# Fitting a nanobody to the KH-like domain of Der

A tyrosine stands out from a β-strand in the KH-like domain of the GTPase Der from *Thermodesulfovibrio yellowstonii*, our target. To one side of its ring lies a polar stretch of helix, and to the other a nonpolar patch of sheet bordered by basic residues.

Target sequence: KRVSTSELNRLFSEKLKDVIMSSHGKELKFYYITQVNVAPPTFVVFVNDQSAVKQHHIKFIEKLLRETFHFKFSPINIKIKQRK

Starting nanobody: QVQLQESGGGLVQAGGSLRLSCAASGTTAPILMMGWYRQAPGKEREFVAAIASDGDPMYADSVKGRFTISRDNAKNTVYLQMNSLKPEDTAVYYCAVDTYDLRTDRLDDYWGQGTQVTVSS

Structure prediction before any mutation:
């Protein structure tokens, strides 16, 4: 299953726009997301600071993708890429 | 290996337009994203626009409605049409290309040397 980049970023803008997730004094910003593989579904999330990303951020994104796009029994891979 | 050839920068009056180009060559893994970032003196580099191989363009809020990103797949070239330029758009603009290799699960990024855009009032 492939989800368009525009749909993914519309979801991110709606659900993550107002969530500035502080992590030990660092502001975590989510820039955009795109899907790079369908089997298994694999997404790259671009952020300001990779070191600020914790497991609960990843699990939140995974849950959001599963609920919105109906990835019921597939493992979802989420990769984090830093954009300085 | 991967080479990015940037062009199109320069000096322009406020309200004017410029078109940036970036051609990628030497890629051995599929190109995932092509885009533009900018850095003004004394500031951190910031996102401007990006376009995925299979998706719609994405823009920073500060440039929506004024800038248009597009891509020529035959030439592996990304363009940034910048209209209604403001002095605040003055910066070095960097082309960035991301590749993802499914075989090795490797995500790589490549950056151009940057092109200066100066908008005078």
């Amino acid at each position: 299953k492939r989800v368009s980049t525009s749909e993914l970023n519309r979801l991110f803008s709606e659900k993550l726009k107002d969530v500035i997730m502080s992590s030990h004094g660092k502001e975590l910003k989510f820039y955009y997301i795109t899907q790079v593989n369908v089997a298994p579904p694999t997404f790259v999330v671009f952020v300001n600071d990779q070191s600020a990303v914790k497991q609960h951020h990843i699990k939140f994104i995974e849950k959001l993708l599963r609920e919105t796009f109906h990835f019921k029994f597939s493992p979802i891979n989420i990769k984090i890429k830093q954009r300085k | 290996q991967v080479q990015l050839q940037e062009s199109g920068g320069g000096l322009v009056q406020a309200g004017g337009s410029l078109r940036l180009s970036c051609a990628a060559s030497g890629t051995t893994a599929p190109i995932l994203m092509m885009g533009w970032y900018r850095q003004a003196p004394g500031k951190e580099r910031e996102f401007v626009a990006a376009i995925a191989s299979d998706g719609d363009p994405m823009y920073a809020d500060s440039v929506k409605g004024r800038f248009t990103i597009s891509r020529d797949n035959a030439k592996n070239t990304v363009y940034l049409q910048m209209n209604s330029l403001k002095p605040e758009d003055t910066a070095v603009y960097y082309c960035a290309v991301d590749t993802y290799d499914l075989r090795t699960d490797r995500l790589d990024d490549y950056w151009g040397q940057g092109t200066q855009v100066t908008v005078s009032s």

All structures and outcomes here are computed rather than measured, with each change judged by how a prediction model scores the interface.

That tyrosine is target Y32. At the start, the binder's CDR2 meets the target helix at T5, S6 and N9, CDR1 lies over target Y32, T34, V36 and F46, and CDR3 forms salt bridges with target K79, K81 and R83. Each candidate carries substitutions in the binder and is compared with the parent sequence, the best design so far, which only a superior candidate replaces.

## 1. L107M

L107M leaves the modelled interaction about as strong as before. In CDR3, methionine keeps leucine's contact with target V44 and also reaches K81, while binder Y37 loses its hydrogen bond to target Y32. The parent sequence keeps leucine.

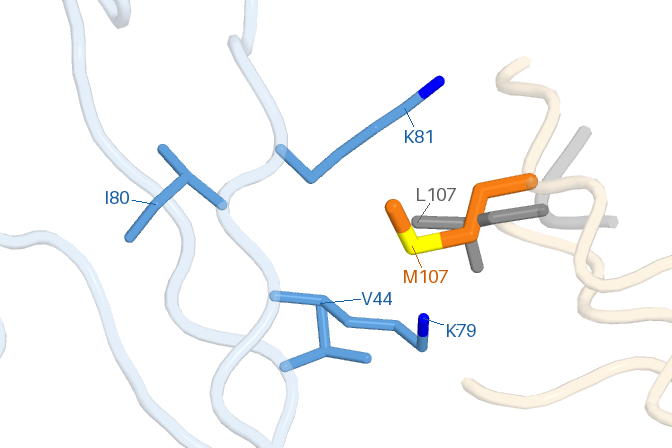
L107M beside target V44, K79 and K81, with the old side chain gray, the new one orange and target residues blue. Dashes in these pictures mark polar contacts in a single prediction; only those that persist from model to model count as bonds in the text.

## 2. M58Y

M58Y is expected neither to help nor to hurt. This CDR2 side chain stays against target Y32 but trades the helix residues T5 and N9 for target Y31, apparently an even exchange.

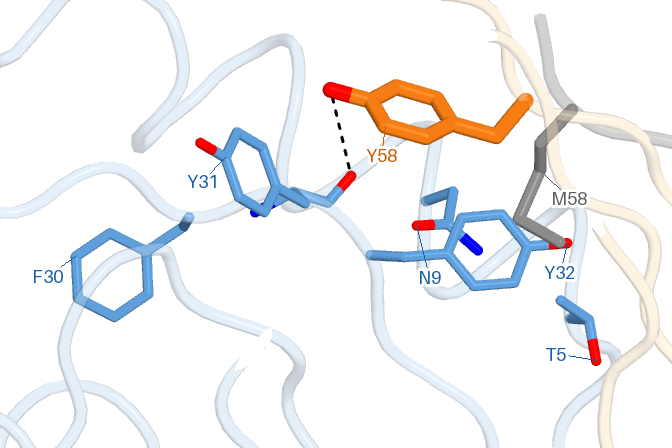
M58Y near target T5, N9, Y31 and Y32.

## 3. L32W/L107D

L32W/L107D is inferior by the score. The original leucines cover target T34, V36 and V44, but the candidate cannot be placed reliably, so its contacts are unknown. Tryptophan may be too bulky, or aspartate too polar beside a valine.

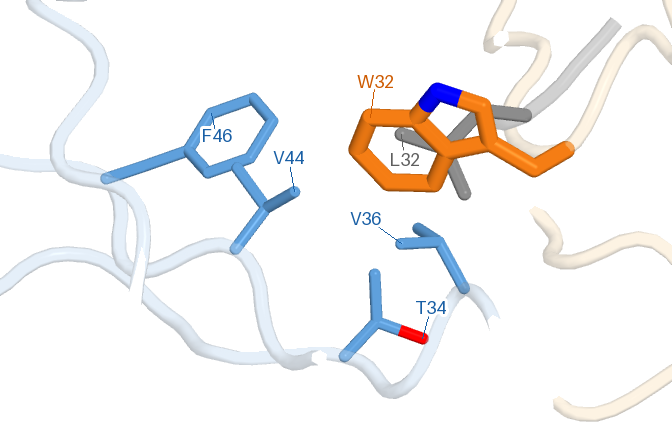
L32W with target T34, V36, V44 and F46.

## 4. L32Y

With L32Y, the modelled interaction gets much stronger. Leucine at this CDR1 position touches target T34 and V36, whereas tyrosine also reaches V44 and F46. Its broad ring probably shields more of the nonpolar sheet from water. This candidate becomes the parent sequence, so both chains now have a Y32.

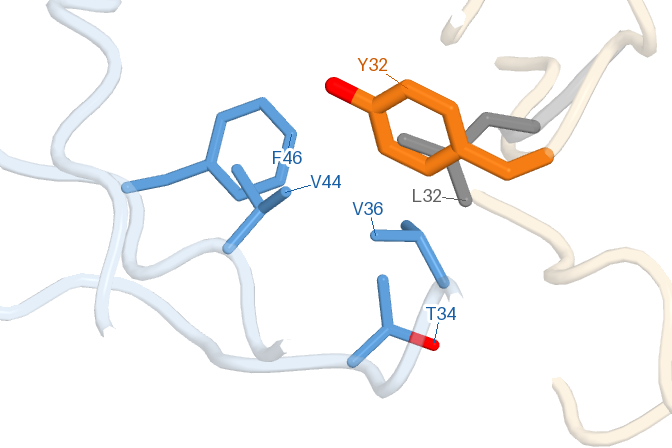
L32Y over target T34, V36, V44 and F46.

## 5. D54I/L107D

D54I/L107D is predicted to destabilize the complex severely. In the parent sequence, D54 of CDR2 hydrogen-bonds to target T5, and binder L107 rests against target V44, K79 and K81. The candidate yields no trustworthy structure, but isoleucine's side chain cannot make those bonds, and aspartate offers little nonpolar surface. Both candidates containing L107D fare badly, which casts suspicion on it without isolating it.

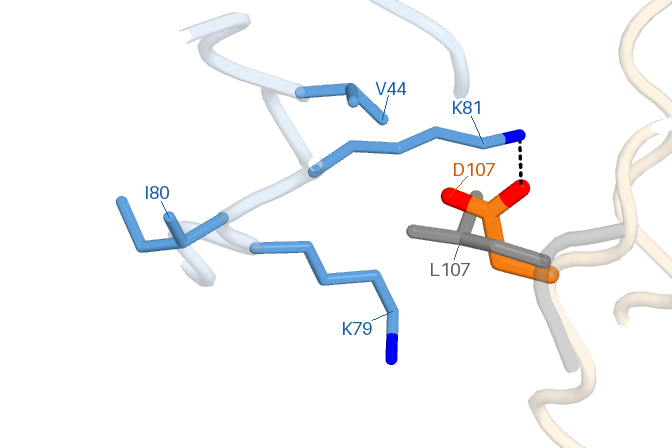
L107D beside target V44, K79 and K81.

## 6. Y32L/A52S/D56R/M58L

Y32L/A52S/D56R/M58L makes the modelled interaction much weaker. The binder shifts, and its residue 32 loses target T34. In CDR2, arginine touches target N9 in place of aspartate's hydrogen bonds to T5 and S6, while binder S52 and L58 leave T5 for target Y32 and Y31, respectively. Undoing L32Y probably contributes, though the rearranged CDR2 may too.

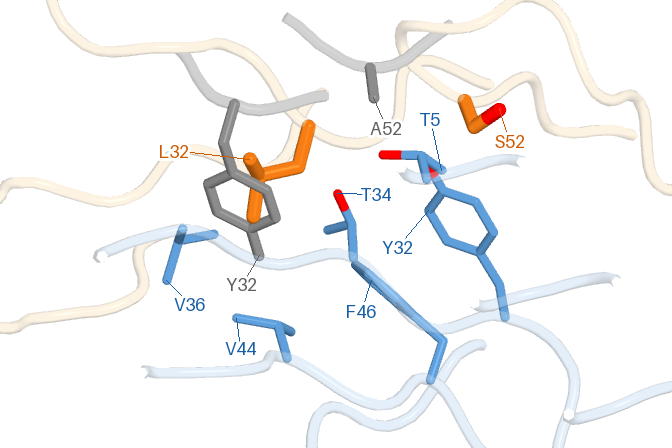
Y32L and A52S among target T5, Y32, T34, V36, V44 and F46.

## 7. M33L/L102V

M33L/L102V is superior by the score, and both substitutions are carried forward. In CDR1, residue 33 keeps target Y32 and exchanges T34 for F46, plausibly a better partner for a nonpolar side chain. In CDR3, the shorter V102 only grazes target N37, and D98 leaves target F46 and gains a salt bridge with K81. Neither substitution can take the credit alone.

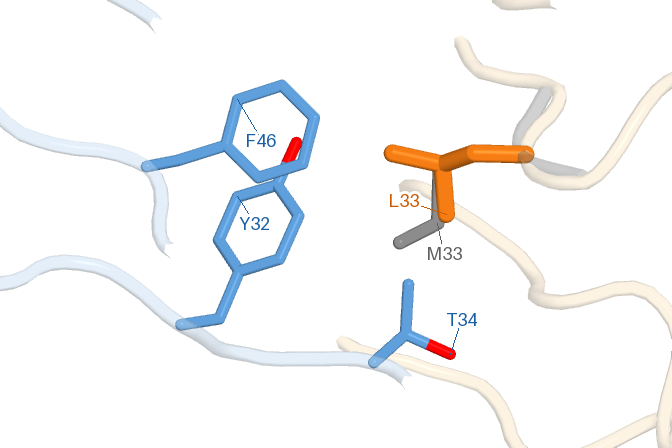
M33L with target Y32, T34 and F46.

## 8. A50I/D56T/M58R/Y100T

A50I/D56T/M58R/Y100T is expected to hurt. Binder I50 gains contact with target Y32, binder T56 stays on the helix, and binder R58 exchanges target T5 for Y31. In CDR3, Y100 spans target V36, T42 and K79, whereas threonine scarcely reaches V36. That lost coverage may outweigh the new contacts.

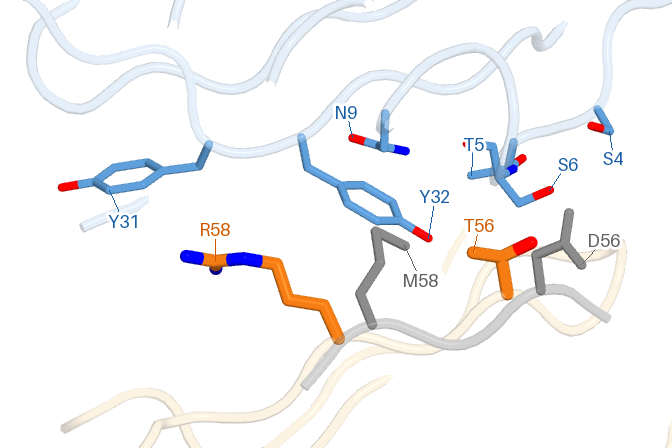
D56T and M58R near target T5, S6, Y31 and Y32.

## 9. M58F

M58F is about level with the parent sequence by the score and is not kept. Phenylalanine retains the contact with target Y32 and gives up T5. Packing between rings may offset that loss.

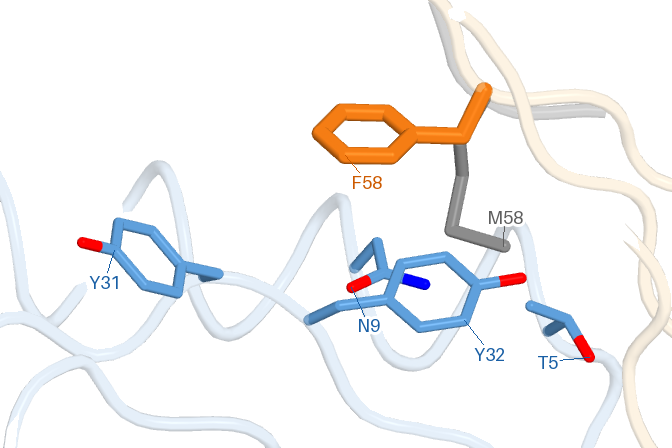
M58F near target T5, N9, Y31 and Y32.

## 10. A52S

A52S leaves the predicted stability essentially unchanged, so alanine stays. Serine in CDR2 still sits against target T5 and adds a hydrogen bond to it. Such a bond may only repay the cost of taking polar groups out of water.

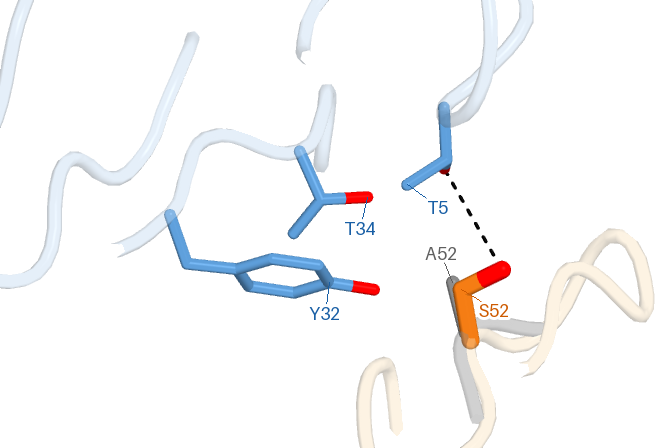
A52S beside target T5, Y32 and T34.

## 11. D56F

D56F makes no appreciable difference to the modelled interaction and is set aside. Aspartate's hydrogen bonds to the backbone of target T5 and S6 disappear. Phenylalanine instead lies against target T5, S6, N9 and Y32, with its own backbone bonding to that tyrosine, so wider contact seems to compensate.

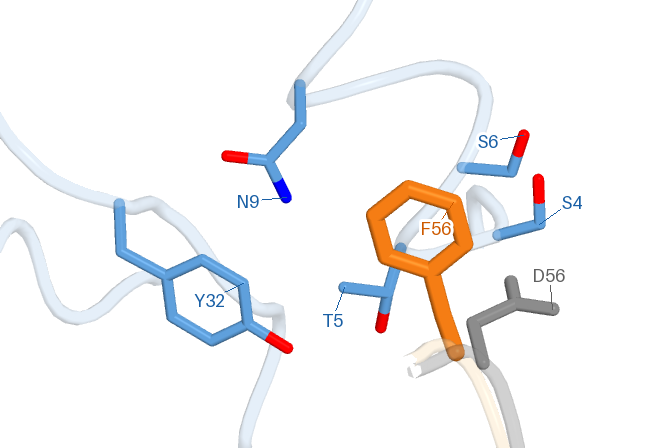
D56F with target T5, S6, N9 and Y32.

## 12. Y32L/D56I

Y32L/D56I is far inferior by the score. Binder L32 touches the same target residues as tyrosine does, so its partners alone do not explain the drop. Binder I56 loses the hydrogen bonds to the helix, but candidate 11 tolerates that. The likelier cause is the missing ring, which may fill the patch better than leucine.

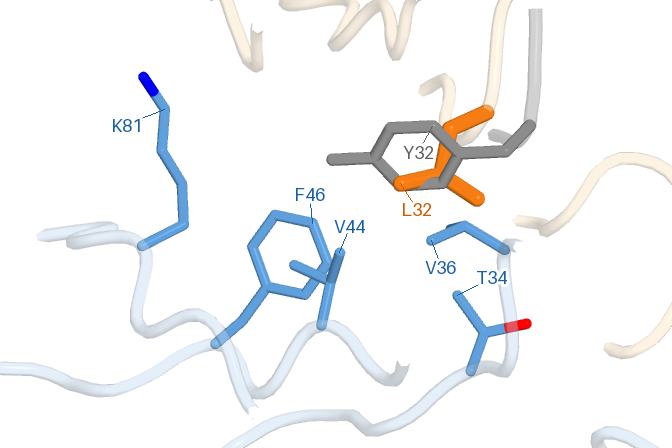
Y32L over target T34, V36, V44 and F46.

## 13. Y32L/L33M/S53D/D56Y

Y32L/L33M/S53D/D56Y is expected to hurt greatly. With CDR1 back to its starting sequence, binder L32 holds only target V36, and binder M33 only target Y32. In CDR2, D53 hardly meets target T5, and Y56 lies on target S6 and N9 without aspartate's hydrogen bonds. Thinner coverage of the sheet is a plausible cause.

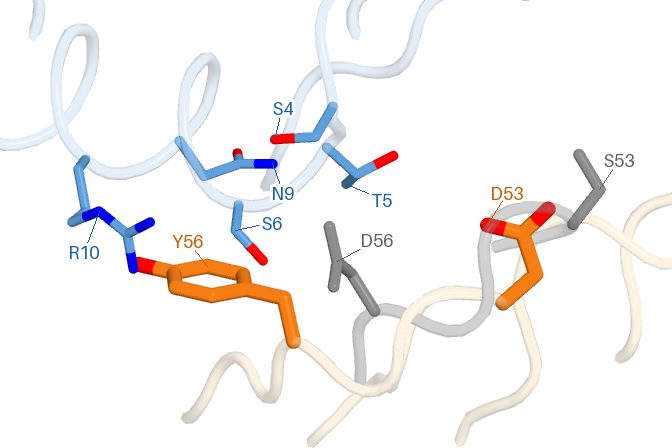
D56Y and S53D near target T5, S6 and N9.

## 14. L33I/L107I

With L33I/L107I, the modelled interaction gets far weaker. Both isoleucines keep the leucines' partners, adding target T34 and K81, respectively, while binder D98 loses its salt bridge to K81. These contacts hardly explain so large a drop. Branching close to the backbone may fit poorly at either position.

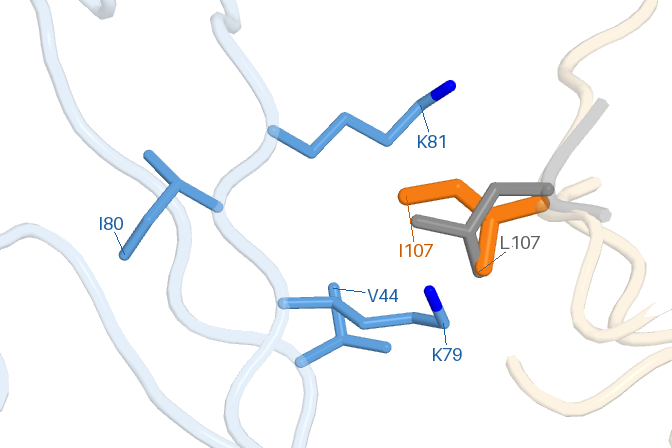
L107I beside target V44, K79 and K81.

## 15. D56F/M58F/V102Q/D108R

D56F/M58F/V102Q/D108R is predicted to stabilize the complex and becomes the parent sequence. The two CDR2 rings together cover target T5, S6, N9 and Y32. In CDR3, Q102 restores packing against target N37, while R108, like the aspartate before it, only brushes target K81. Target R83 loses its polar bonds to binder Y37 and D98 but gains contact with framework F47.

Each phenylalanine is neutral alone, so the gain may come from their pairing, from the CDR3 substitutions, or from both.

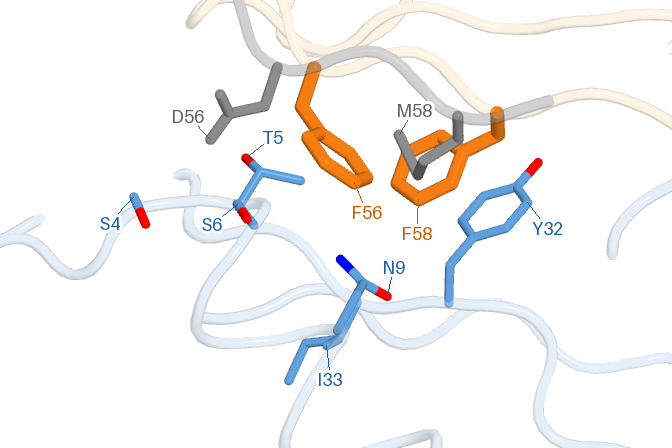
M58F and D56F with target T5, S6, N9 and Y32.

## 16. L33P

L33P is predicted to destabilize the complex sharply. Proline keeps target F46 and adds target Y32, but the neighbouring binder Y32 loses target T34, V44 and F46. Proline's constrained backbone probably pulls that tyrosine out of place, and a new salt bridge from framework E44 to target K84 does not make up for it.

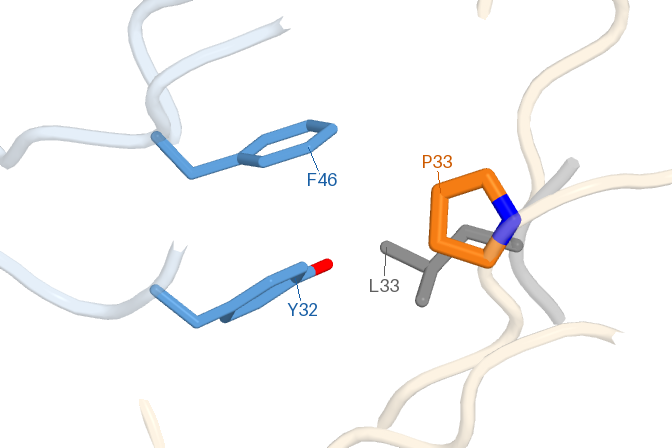
L33P beside target Y32 and F46.

## 17. Q102H

Q102H roughly ties by the score, so glutamine stays. Histidine makes only marginal contact with target N37, suggesting that close packing there matters little.

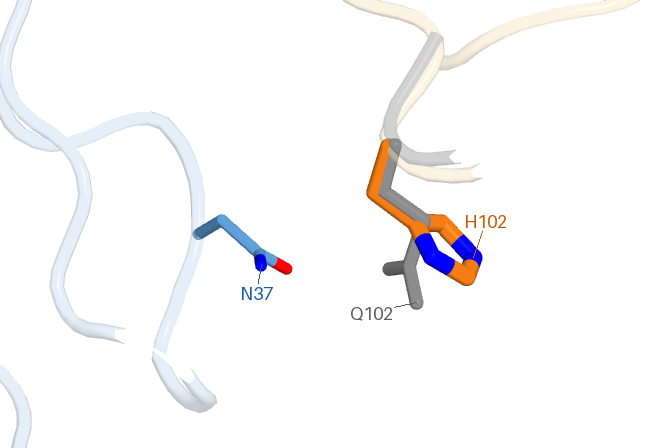
Q102H beside target N37.

## What this target asks of a binder

The best design is candidate 15, far superior to the start by the score and with a confidently predicted interface. It carries L32Y/M33L/D56F/M58F/L102Q/D108R.

Final sequence: QVQLQESGGGLVQAGGSLRLSCAASGTTAPIYLMGWYRQAPGKEREFVAAIASDGFPFYADSVKGRFTISRDNAKNTVYLQMNSLKPEDTAVYYCAVDTYDQRTDRLRDYWGQGTQVTVSS

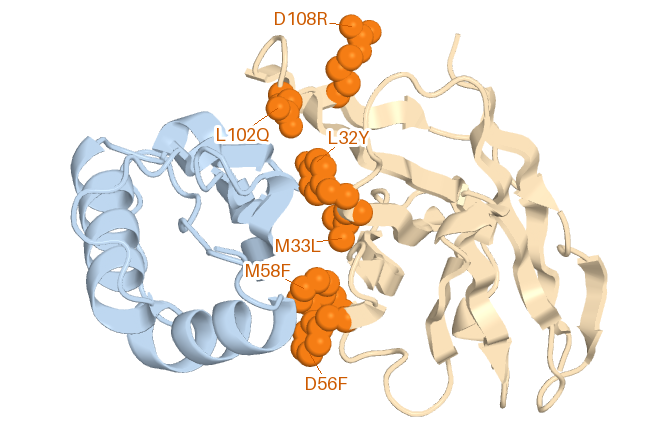
The final complex, with the target pale blue, the binder pale orange and side chains that differ from the start as orange spheres.

Above all, the predictions favor tyrosine at binder position 32, spread over target T34, V36, V44 and F46, with leucine beside it at 33. In CDR3 they favor keeping Y100 and L107 on the sheet, and the acidic D98, D105 and D109 facing the target's lysines. At the helix, the best design retains the hydrogen bonds from binder D54 to target T5 and places aromatic rings at binder 56 and 58, although the single substitutions tried at 52, 56, 58 and 102 change little.

The predictions disfavor proline at binder 33 and a return to leucine at 32. Combinations that put aspartate at 107, shrink Y100, or replace both L33 and L107 with isoleucine are also best avoided, though the individual substitutions are not tested apart.